The starting design was an antibody Fv lying across a helix and neighbouring loops of a resolvase/invertase-type recombinase catalytic domain-containing protein from Dactylosporangium. All structures and binding effects described here were computed, not measured.

Target: MDANLPPLRAVIYLRQMTHVAECAAHADRHGYDTVDTVHDPDGVLLQELLNRAMLGELDVIVTWDYAGLPHNTVPRVELVEQSR

Starting design: VH: DVQLQESGPSLVKPSQTLSLTCSVTGDSVSRGFWSWIRKFPGNRLEYMGYVNYDGGTFYNPSLKSRISITRDTSKNQYYLDLNSVTTEDTATYYCANKAFEYWGQGTLVTVSA VL: DIVLTQSPATLSVTPGNSVSLSCRASQSVSSLLHWYQQKSHESPRLLIKAASTLLSGIPSRFSGSGSGTDFTLSINSVETEDFGMYFCQQLLNLPYTFGGGTKLEIK

Folding the sequences together gives this model.
């Protein structure tokens, strides 16, 4: 990886704000530029977030344990609970 | 600035494998999604597939398992292999990034006996 | 696959006049539709992303509108450099698909 590349832009997506600190620490350890934290208890913001990813406005979605996000396709998704 | 450039042969015989390289500067093929698109005579565009940051792929079902997209992160290149070509595979081939903001200049590949 | 139907196939216009190009999707694509210009022997150039967002460096005479199934690319006061092919592309479902194009030519 070329060290001159800008950091990946991350959005933290949580259905509940429990574990927001753990997700932020995960993003920091990976050197991500966290550009937004989305609290979405009702799930109404998810499609807009996926649209932003499809349009290239973010690179990584970081979440604690929400498994309803696509994986390994679009966008890059990291579940912090499972990566511990 | 991201730049992409296709390279490979301009003439391929039927039944052979068409192999192309996309060279990338200004970004890393280890990050994001990297696509191949082709344009047939008559201006029809077809999305062929991608390779992503994790080595995962998507291939258009129209290509019926003839397609393989791979990458070499040390060379910052990704590749298209299209097996068992026919004259119907004659097209201009493009590489592009995920957002489709950056395209290679395209390379015409003619499949002819 | 989502089919995109562009109309008209060819549009002849005198420079200085305004035109609109149509793209109709076989099912809703929300706003996930791009517009491209392609001139002879060049790669596609992205003009409008997400139905209506003009890319940096694209002249303001270009604009896009629509959502769902009906989309329009508008060019106010066509200039000679605008002649060429225009394509729409949907990005909602894989495989991504393109329209058949509209050729914009001098009248």
């Amino acid at each position: 990886m070329d060290a001159n590349l800008p950091p990946l832009r991350a959005v933290i997506y949580l259905r509940q704000m429990t574990h927001v600190a753990e997700c932020a620490a995960h993003a920091d350890r990976h050197g991500y530029d966290t550009v937004d934290t989305v609290h979405d208890p009702d799930g109404v913001l998810l499609q807009e977030l996926l649209n932003r990813a499809m349009l290239g406005e973010l690179d990584v979605i970081v979440t604690w344990d929400y498994a309803g996000l696509p994986h390994n396709t679009v966008p890059r998704v990291e579940l912090v609970e499972q990566s511990r | 600035d991201v730049q992409l450039q296709e390279s490979g042969p301009s003439l391929v015989k039927p039944s052979q494998t068409l192999s192309l390289t996309c060279s990338v500067t200004g970004d890393s093929v280890s990050r994001g999604f990297w696509s191949w698109i082709r344009k047939f005579p008559g201006n029809r565009l077809e999305y062929m597939g991608y390779v992503n940051y994790d080595g995962g792929t998507f291939y258009n079902p129209s290509l019926k398992s003839r397609i393989s997209i791979t990458r070499d992160t040390s060379k910052n290149q990704y590749y298209l292999d299209l097996n068992s070509v026919t004259t119907e595979d004659t097209a201009t081939y493009y590489c592009a990034n995920k957002a489709f903001e950056y395209w290679g200049q395209g390379t015409l590949v003619t499949v002819s006996a | 696959d989502i089919v995109l139907t562009q109309s008209p196939a060819t549009l002849s216009v005198t420079p200085g006049n305004s035109v609109s190009l149509s793209c109709r999707a076989s099912q809703s694509v929300s706003s996930l539709l791009h517009w491209y210009q392609q001139k002879s022997h060049e790669s596609p150039r992205l003009l409008i992303k997400a139905a209506s967002t003009l890319l940096s460096g694209i002249p303001s005479r270009f604009s896009g509108s629509g959502s769902g199934t009906d989309f329009t690319l508008s060019i106010n006061s066509v200039e000679t450099e605008d002649f060429g092919m225009y394509f729409c592309q949907q990005l909602l479902n894989l495989p991504y698909t393109f329209g058949g194009g509209t050729k914009l030519e001098i009248k």

Binder residues are marked HC (heavy chain) or LC (light chain) and numbered sequentially along each chain; unmarked residues are the target's. At the helix, LC Leu32 met Asn51 and Leu55, LC Ala50 met Leu55, LC Tyr96 met Met54, and HC Lys98 hydrogen-bonded to the Ala53 backbone. Along the loops, HC Arg31 reached Leu5, Pro6 and Leu8, HC Phe33 covered Thr73 and Val74, and HC Tyr53 rested against Arg76. This was the first template, meaning the best design so far, on which mutations were made and judged.

The first design put threonine in place of HC Ser30, methionine in place of HC Asp54, tyrosine in place of LC Leu32 and arginine in place of LC His34. Only the leucine had made substantial contact, although the histidine grazed Leu55. Predicted binding was greatly reduced. The complex could not be modelled reliably, leaving the cause open.

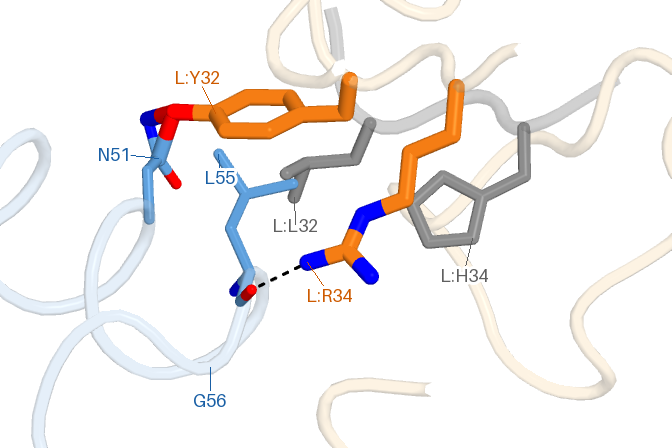
Tyrosine in place of LC Leu32 and arginine in place of LC His34, with old side chains gray, new ones orange, and target Asn51, Leu55 and Gly56 blue. Each close-up shows one of several predicted models, with close polar atoms joined by dashes; a bond that most other predictions lack is treated as absent in the text.

Next came phenylalanine in place of LC Leu91, which had brushed Met54. This design ranked far lower. Its placement was uncertain, but there may be too little room here for an aromatic ring.

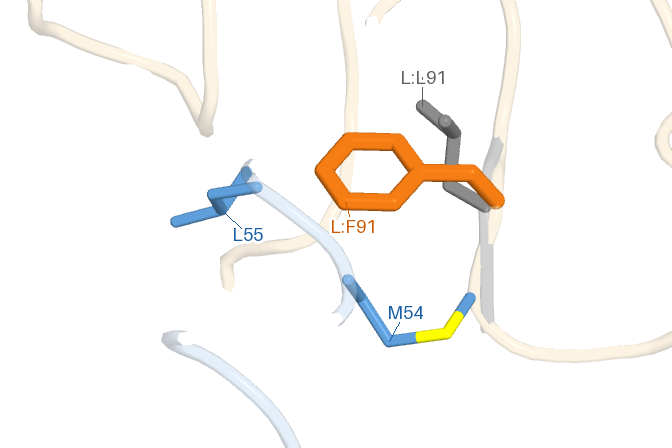
Phenylalanine in place of LC Leu91, overlaid on the template's pose beside Met54 and Leu55.

Tryptophan in place of HC Tyr53, the partner of Arg76, was paired with asparagine in place of LC Ser30, which skimmed Asn51. The result was a poorer predicted binder, with no dependable structure to explain why.

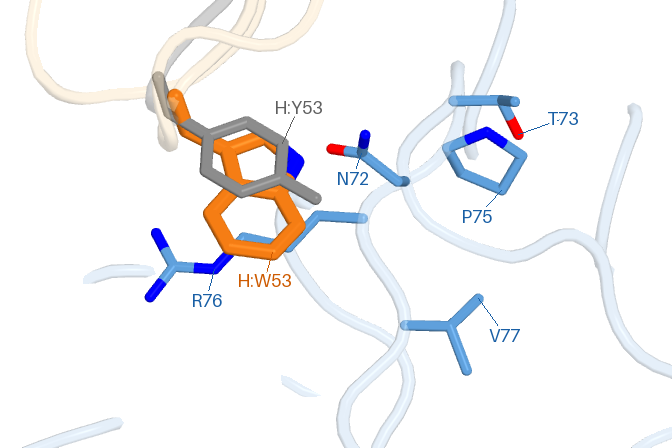
Tryptophan in place of HC Tyr53, near Pro75, Arg76 and Val77.

Alanine in place of HC Lys98, which touched Ala53 and Val74, came with three mutations at positions lacking steady contact: aspartate in place of HC Glu101, tyrosine in place of LC Leu92 and glutamine in place of LC Asn93. Predicted affinity decreased. No clear binding mode emerged, though removing the lysine's hydrogen bond may have contributed.

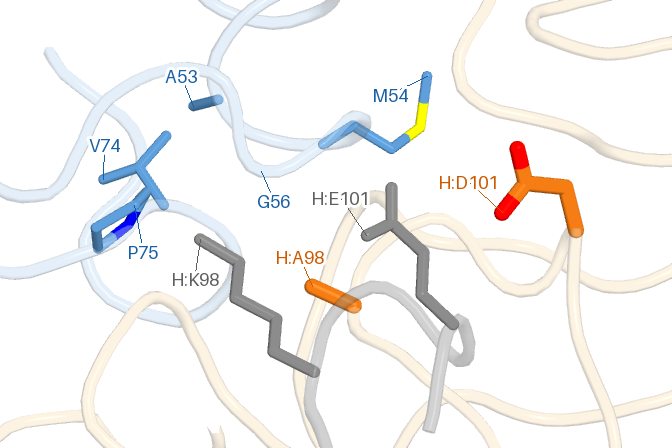
Alanine in place of HC Lys98 and aspartate in place of HC Glu101, with Ala53, Met54 and Val74.

Tryptophan in place of HC Tyr53, beside Arg76, was then tried alone. It was predicted to be tolerated, ranking about level, and the template stayed. The larger ring still lay against Arg76, and HC Tyr50 gained contact with Val74. This suggested that LC Asn30 had been the liability in the earlier pair.

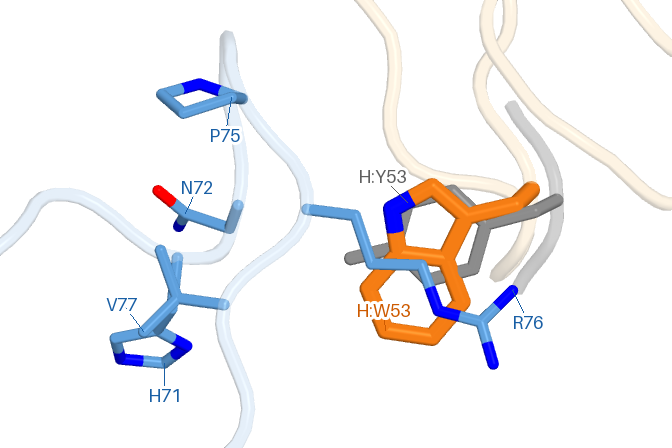
Tryptophan in place of HC Tyr53, near His71, Pro75 and Arg76.

Another design put valine in place of both HC Arg31 and HC Lys98, glutamine in place of HC Tyr53 and histidine in place of HC Asp54. All but the aspartate had touched the target, around Pro6, Ala53 and Arg76 respectively. The set was predicted to be severely damaging. It yielded no trustworthy pose, plausibly because several anchors went at once.

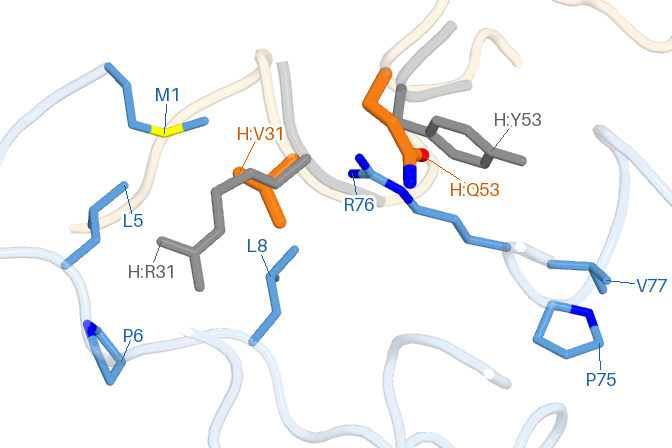
Glutamine in place of HC Tyr53 and valine in place of HC Arg31, overlaid on the template's pose with Leu5, Pro6, Leu8 and Arg76.

Phenylalanine in place of HC Lys98 and tryptophan in place of LC Leu91 changed residues beside Ala53, Val74 and Met54. The design ranked lower. Its docking was unresolved, and either added bulk or the missing hydrogen-bond donor could have been responsible.

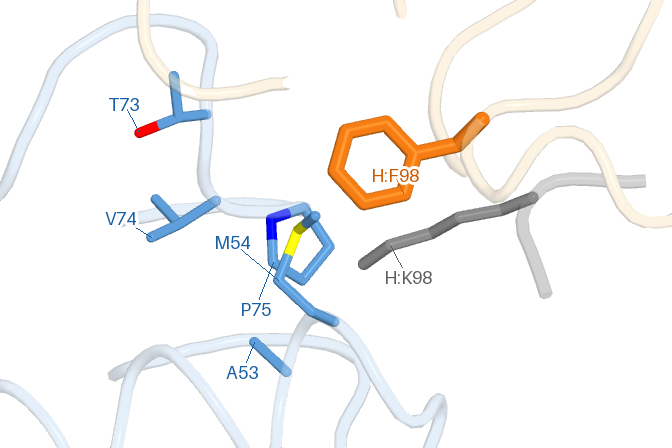
Phenylalanine in place of HC Lys98, near Ala53, Met54 and Val74.

Isoleucine went in place of both HC Tyr53, against Arg76, and HC Ala99, at the edge of Leu55. Predicted binding was reduced. Without a reliable model, neither branched side chain could be singled out.

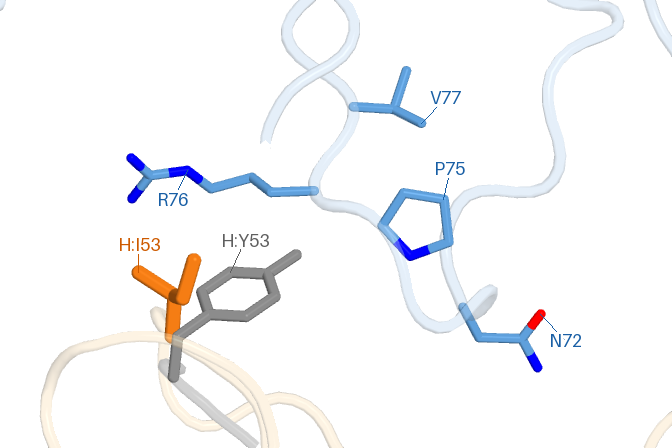
Isoleucine in place of HC Tyr53, near Pro75 and Arg76.

Histidine in place of HC Gly32 and tryptophan in place of HC Phe33 joined tryptophan in place of HC Tyr53 and asparagine in place of LC Ser30. The glycine had lacked a steady partner, while the phenylalanine met Thr73 and Val74, the tyrosine Arg76 and the serine, faintly, Asn51. Predicted affinity increased greatly, and this became the template.

HC His32 now lay against Asp59, HC Trp33 spanned Met54 and Val74, and HC Trp53 covered Val74, Pro75 and Arg76, while LC Asn30 made no lasting contact. HC Tyr50 reached Val74, HC Ala99 settled against Leu55, and HC Lys98 approached the similarly charged Arg9. Because the other two mutations had ranked lower as a pair, HC His32, HC Trp33 or both probably made the difference, perhaps by burying more surface between helix and loop.

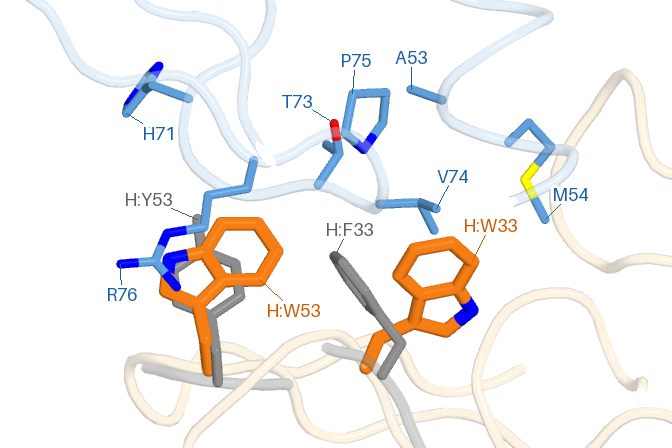
Tryptophan in place of HC Tyr53 and of HC Phe33, with Met54, Val74, Pro75 and Arg76.

Glutamate in place of HC Asp54 lengthened a side chain with no stable target contact. It was predicted to be advantageous and was carried forward. The glutamate found no partner either, and LC Leu94 took over a Val74 contact from LC Tyr96. These contacts did not clearly explain the gain.

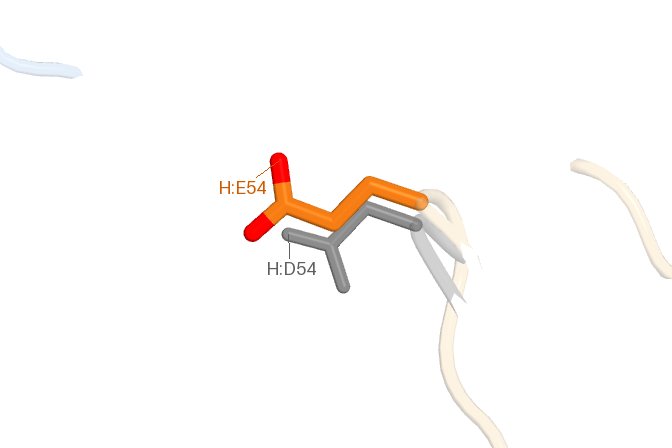
Glutamate in place of HC Asp54, with no target residue near enough to draw.

Tyrosine in place of HC Gly26, which grazed Leu5, accompanied phenylalanine in place of LC Leu33, which had no steady partner. The design ranked higher and became the template. Contacts were essentially unchanged, so the benefit may have been indirect, through the shape of the binder's loops.

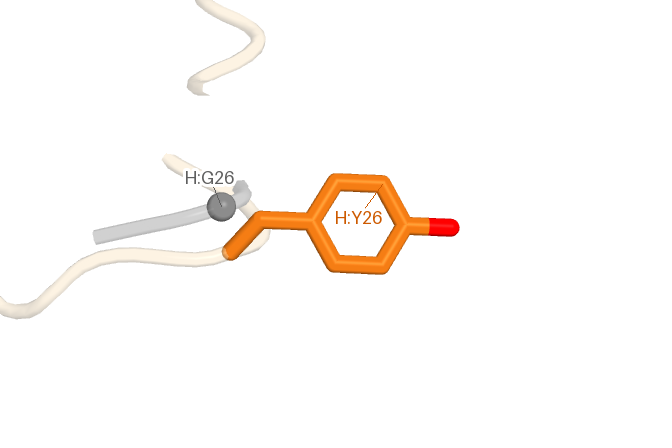
Tyrosine in place of HC Gly26, with no target residue close enough to show.

Tryptophan in place of LC Ala50 and methionine in place of LC Leu94 altered contacts with Leu55 and Val74 respectively. This was a much poorer predicted binder. It could not be placed with confidence; a large ring may not fit where alanine already reached Leu55.

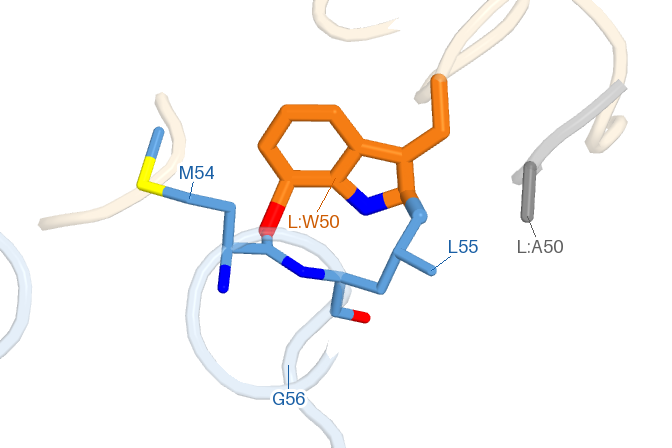
Tryptophan in place of LC Ala50, near Met54, Leu55 and Gly56.

Lysine in place of HC Arg31 changed the residue that lay along Leu5 and Leu8 and hydrogen-bonded to the Pro6 backbone. Predicted affinity decreased sharply. The lysine kept Leu8 and bonded through its backbone to Arg76, but lost Leu5 and Pro6, and the binder shifted. Positive charge alone seemed insufficient without arginine's reach and flat, hydrogen-bonding guanidinium group.

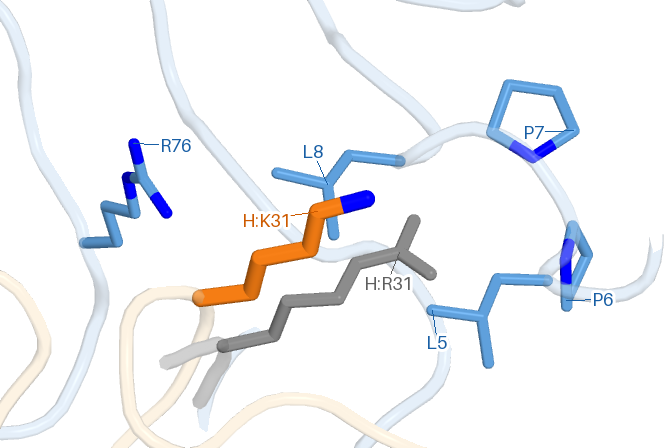
Lysine in place of HC Arg31, near Leu5, Pro6, Leu8 and Arg76.

Arginine in place of HC Tyr26 and proline in place of HC Ser28, both on the fringe of Leu5, came with histidine in place of HC Arg31, the Pro6 partner, and alanine in place of LC Leu94, against Val74. The design ranked far lower. The proline engaged Leu5, and LC Leu32 and LC Leu91 gained Met54, but the alanine lost Val74. Like lysine, histidine gave up Leu5 and Pro6, which probably contributed.

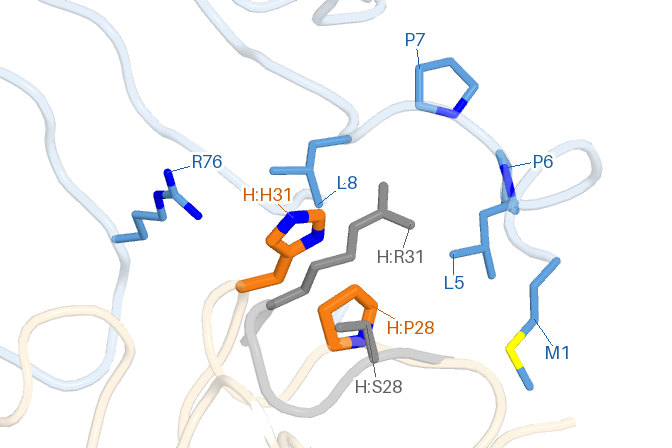
Histidine in place of HC Arg31 and proline in place of HC Ser28, with Leu5, Pro6 and Leu8.

Lysine in place of LC Leu32 brought a charge to the contact with Asn51 and Leu55. It was predicted to be strongly damaging. The lysine hydrogen-bonded to Asn51 and touched Met54 but left Leu55. The binder moved, gaining contacts elsewhere while parting HC Trp33 from Met54, HC Tyr50 from Val74 and HC Trp53 from Pro75. New hydrogen bonds apparently could not repay the lost nonpolar fit.

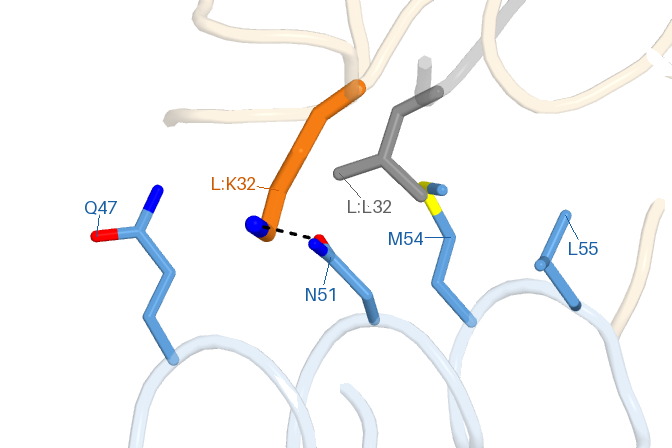
Lysine in place of LC Leu32, near Asn51, Met54 and Leu55.

Phenylalanine went in place of HC Tyr26 and HC Tyr50, and valine in place of HC Ser30 and LC Tyr96. The first pair had brushed Leu5 and rested on Val74 respectively; the second had skimmed Arg76 and covered Met54. Predicted binding was reduced. HC Phe50 added Thr73 and LC Leu32 reached Met54, but LC Val96 had no steady contact, a possible source of the decline.

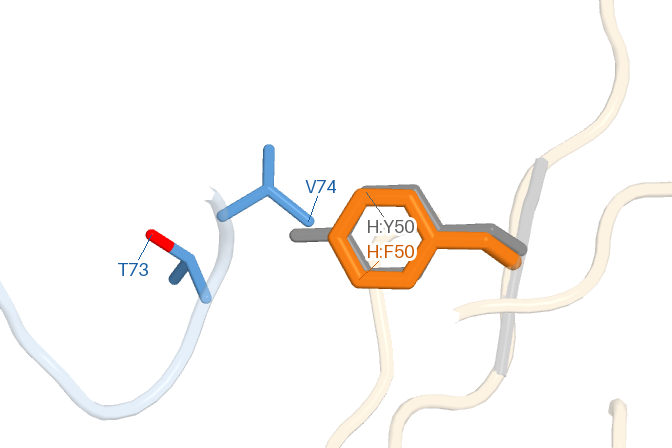
Phenylalanine in place of HC Tyr50, beside Thr73 and Val74.

Arginine in place of HC His32, beside Asp59, was combined with alanine in place of HC Trp33, serine in place of LC Leu32 and methionine in place of LC Leu94. Those three had together covered Asn51, Met54, Leu55 and Val74. Predicted affinity decreased steeply. The arginine formed a salt bridge with Asp59, but the others made little or no contact and the binder shifted. Lost hydrophobic packing probably outweighed the charge pair.

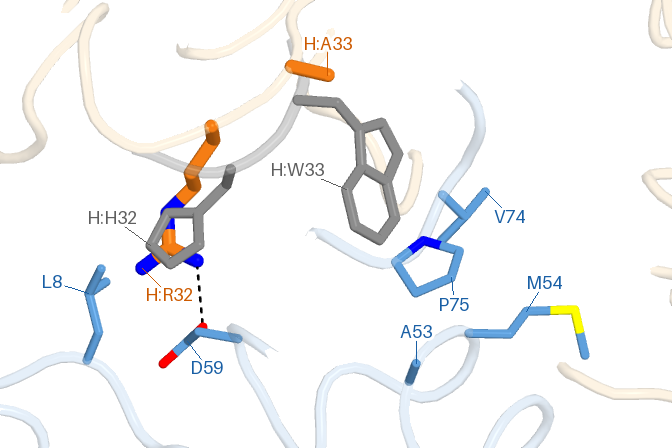
Alanine in place of HC Trp33 and arginine in place of HC His32, with Met54, Asp59 and Val74.

The best design overall carried HC Tyr26, HC His32, HC Trp33, HC Trp53, HC Glu54, LC Asn30 and LC Phe33. It ranked far higher than the start, with a confidently modelled interface.

Final design: VH: DVQLQESGPSLVKPSQTLSLTCSVTYDSVSRHWWSWIRKFPGNRLEYMGYVNWEGGTFYNPSLKSRISITRDTSKNQYYLDLNSVTTEDTATYYCANKAFEYWGQGTLVTVSA VL: DIVLTQSPATLSVTPGNSVSLSCRASQSVNSLFHWYQQKSHESPRLLIKAASTLLSGIPSRFSGSGSGTDFTLSINSVETEDFGMYFCQQLLNLPYTFGGGTKLEIK

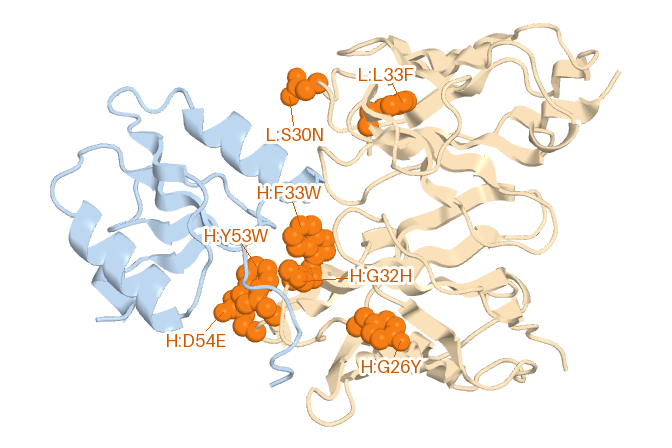
The final complex, with the target pale blue, the binder pale orange and side chains differing from the start as orange spheres.

The predictions favored broad nonpolar cover of the target's helix and the loop around Val74. HC Trp33 bridged Met54 and Val74, supported by LC Tyr96 on Met54 and by HC Tyr50 and LC Leu94 on Val74, while HC Trp53 laid an aromatic face against Pro75 and Arg76. Leu55 suited hydrophobic LC Leu32 and the small LC Ala50 and HC Ala99. The polar anchors were HC Arg31 at the Pro6 backbone and, at Asp59, HC His32 and HC Lys98, the latter forming a salt bridge despite nearby Arg9. Glutamate was preferred to aspartate at HC 54, though it made no direct contact.

The predictions most clearly disfavored lysine at HC 31 or LC 32 and phenylalanine at LC 91. Combined mutations also argued, less firmly, against enlarging LC Ala50, replacing HC Lys98, or shrinking HC Trp33 or LC Tyr96.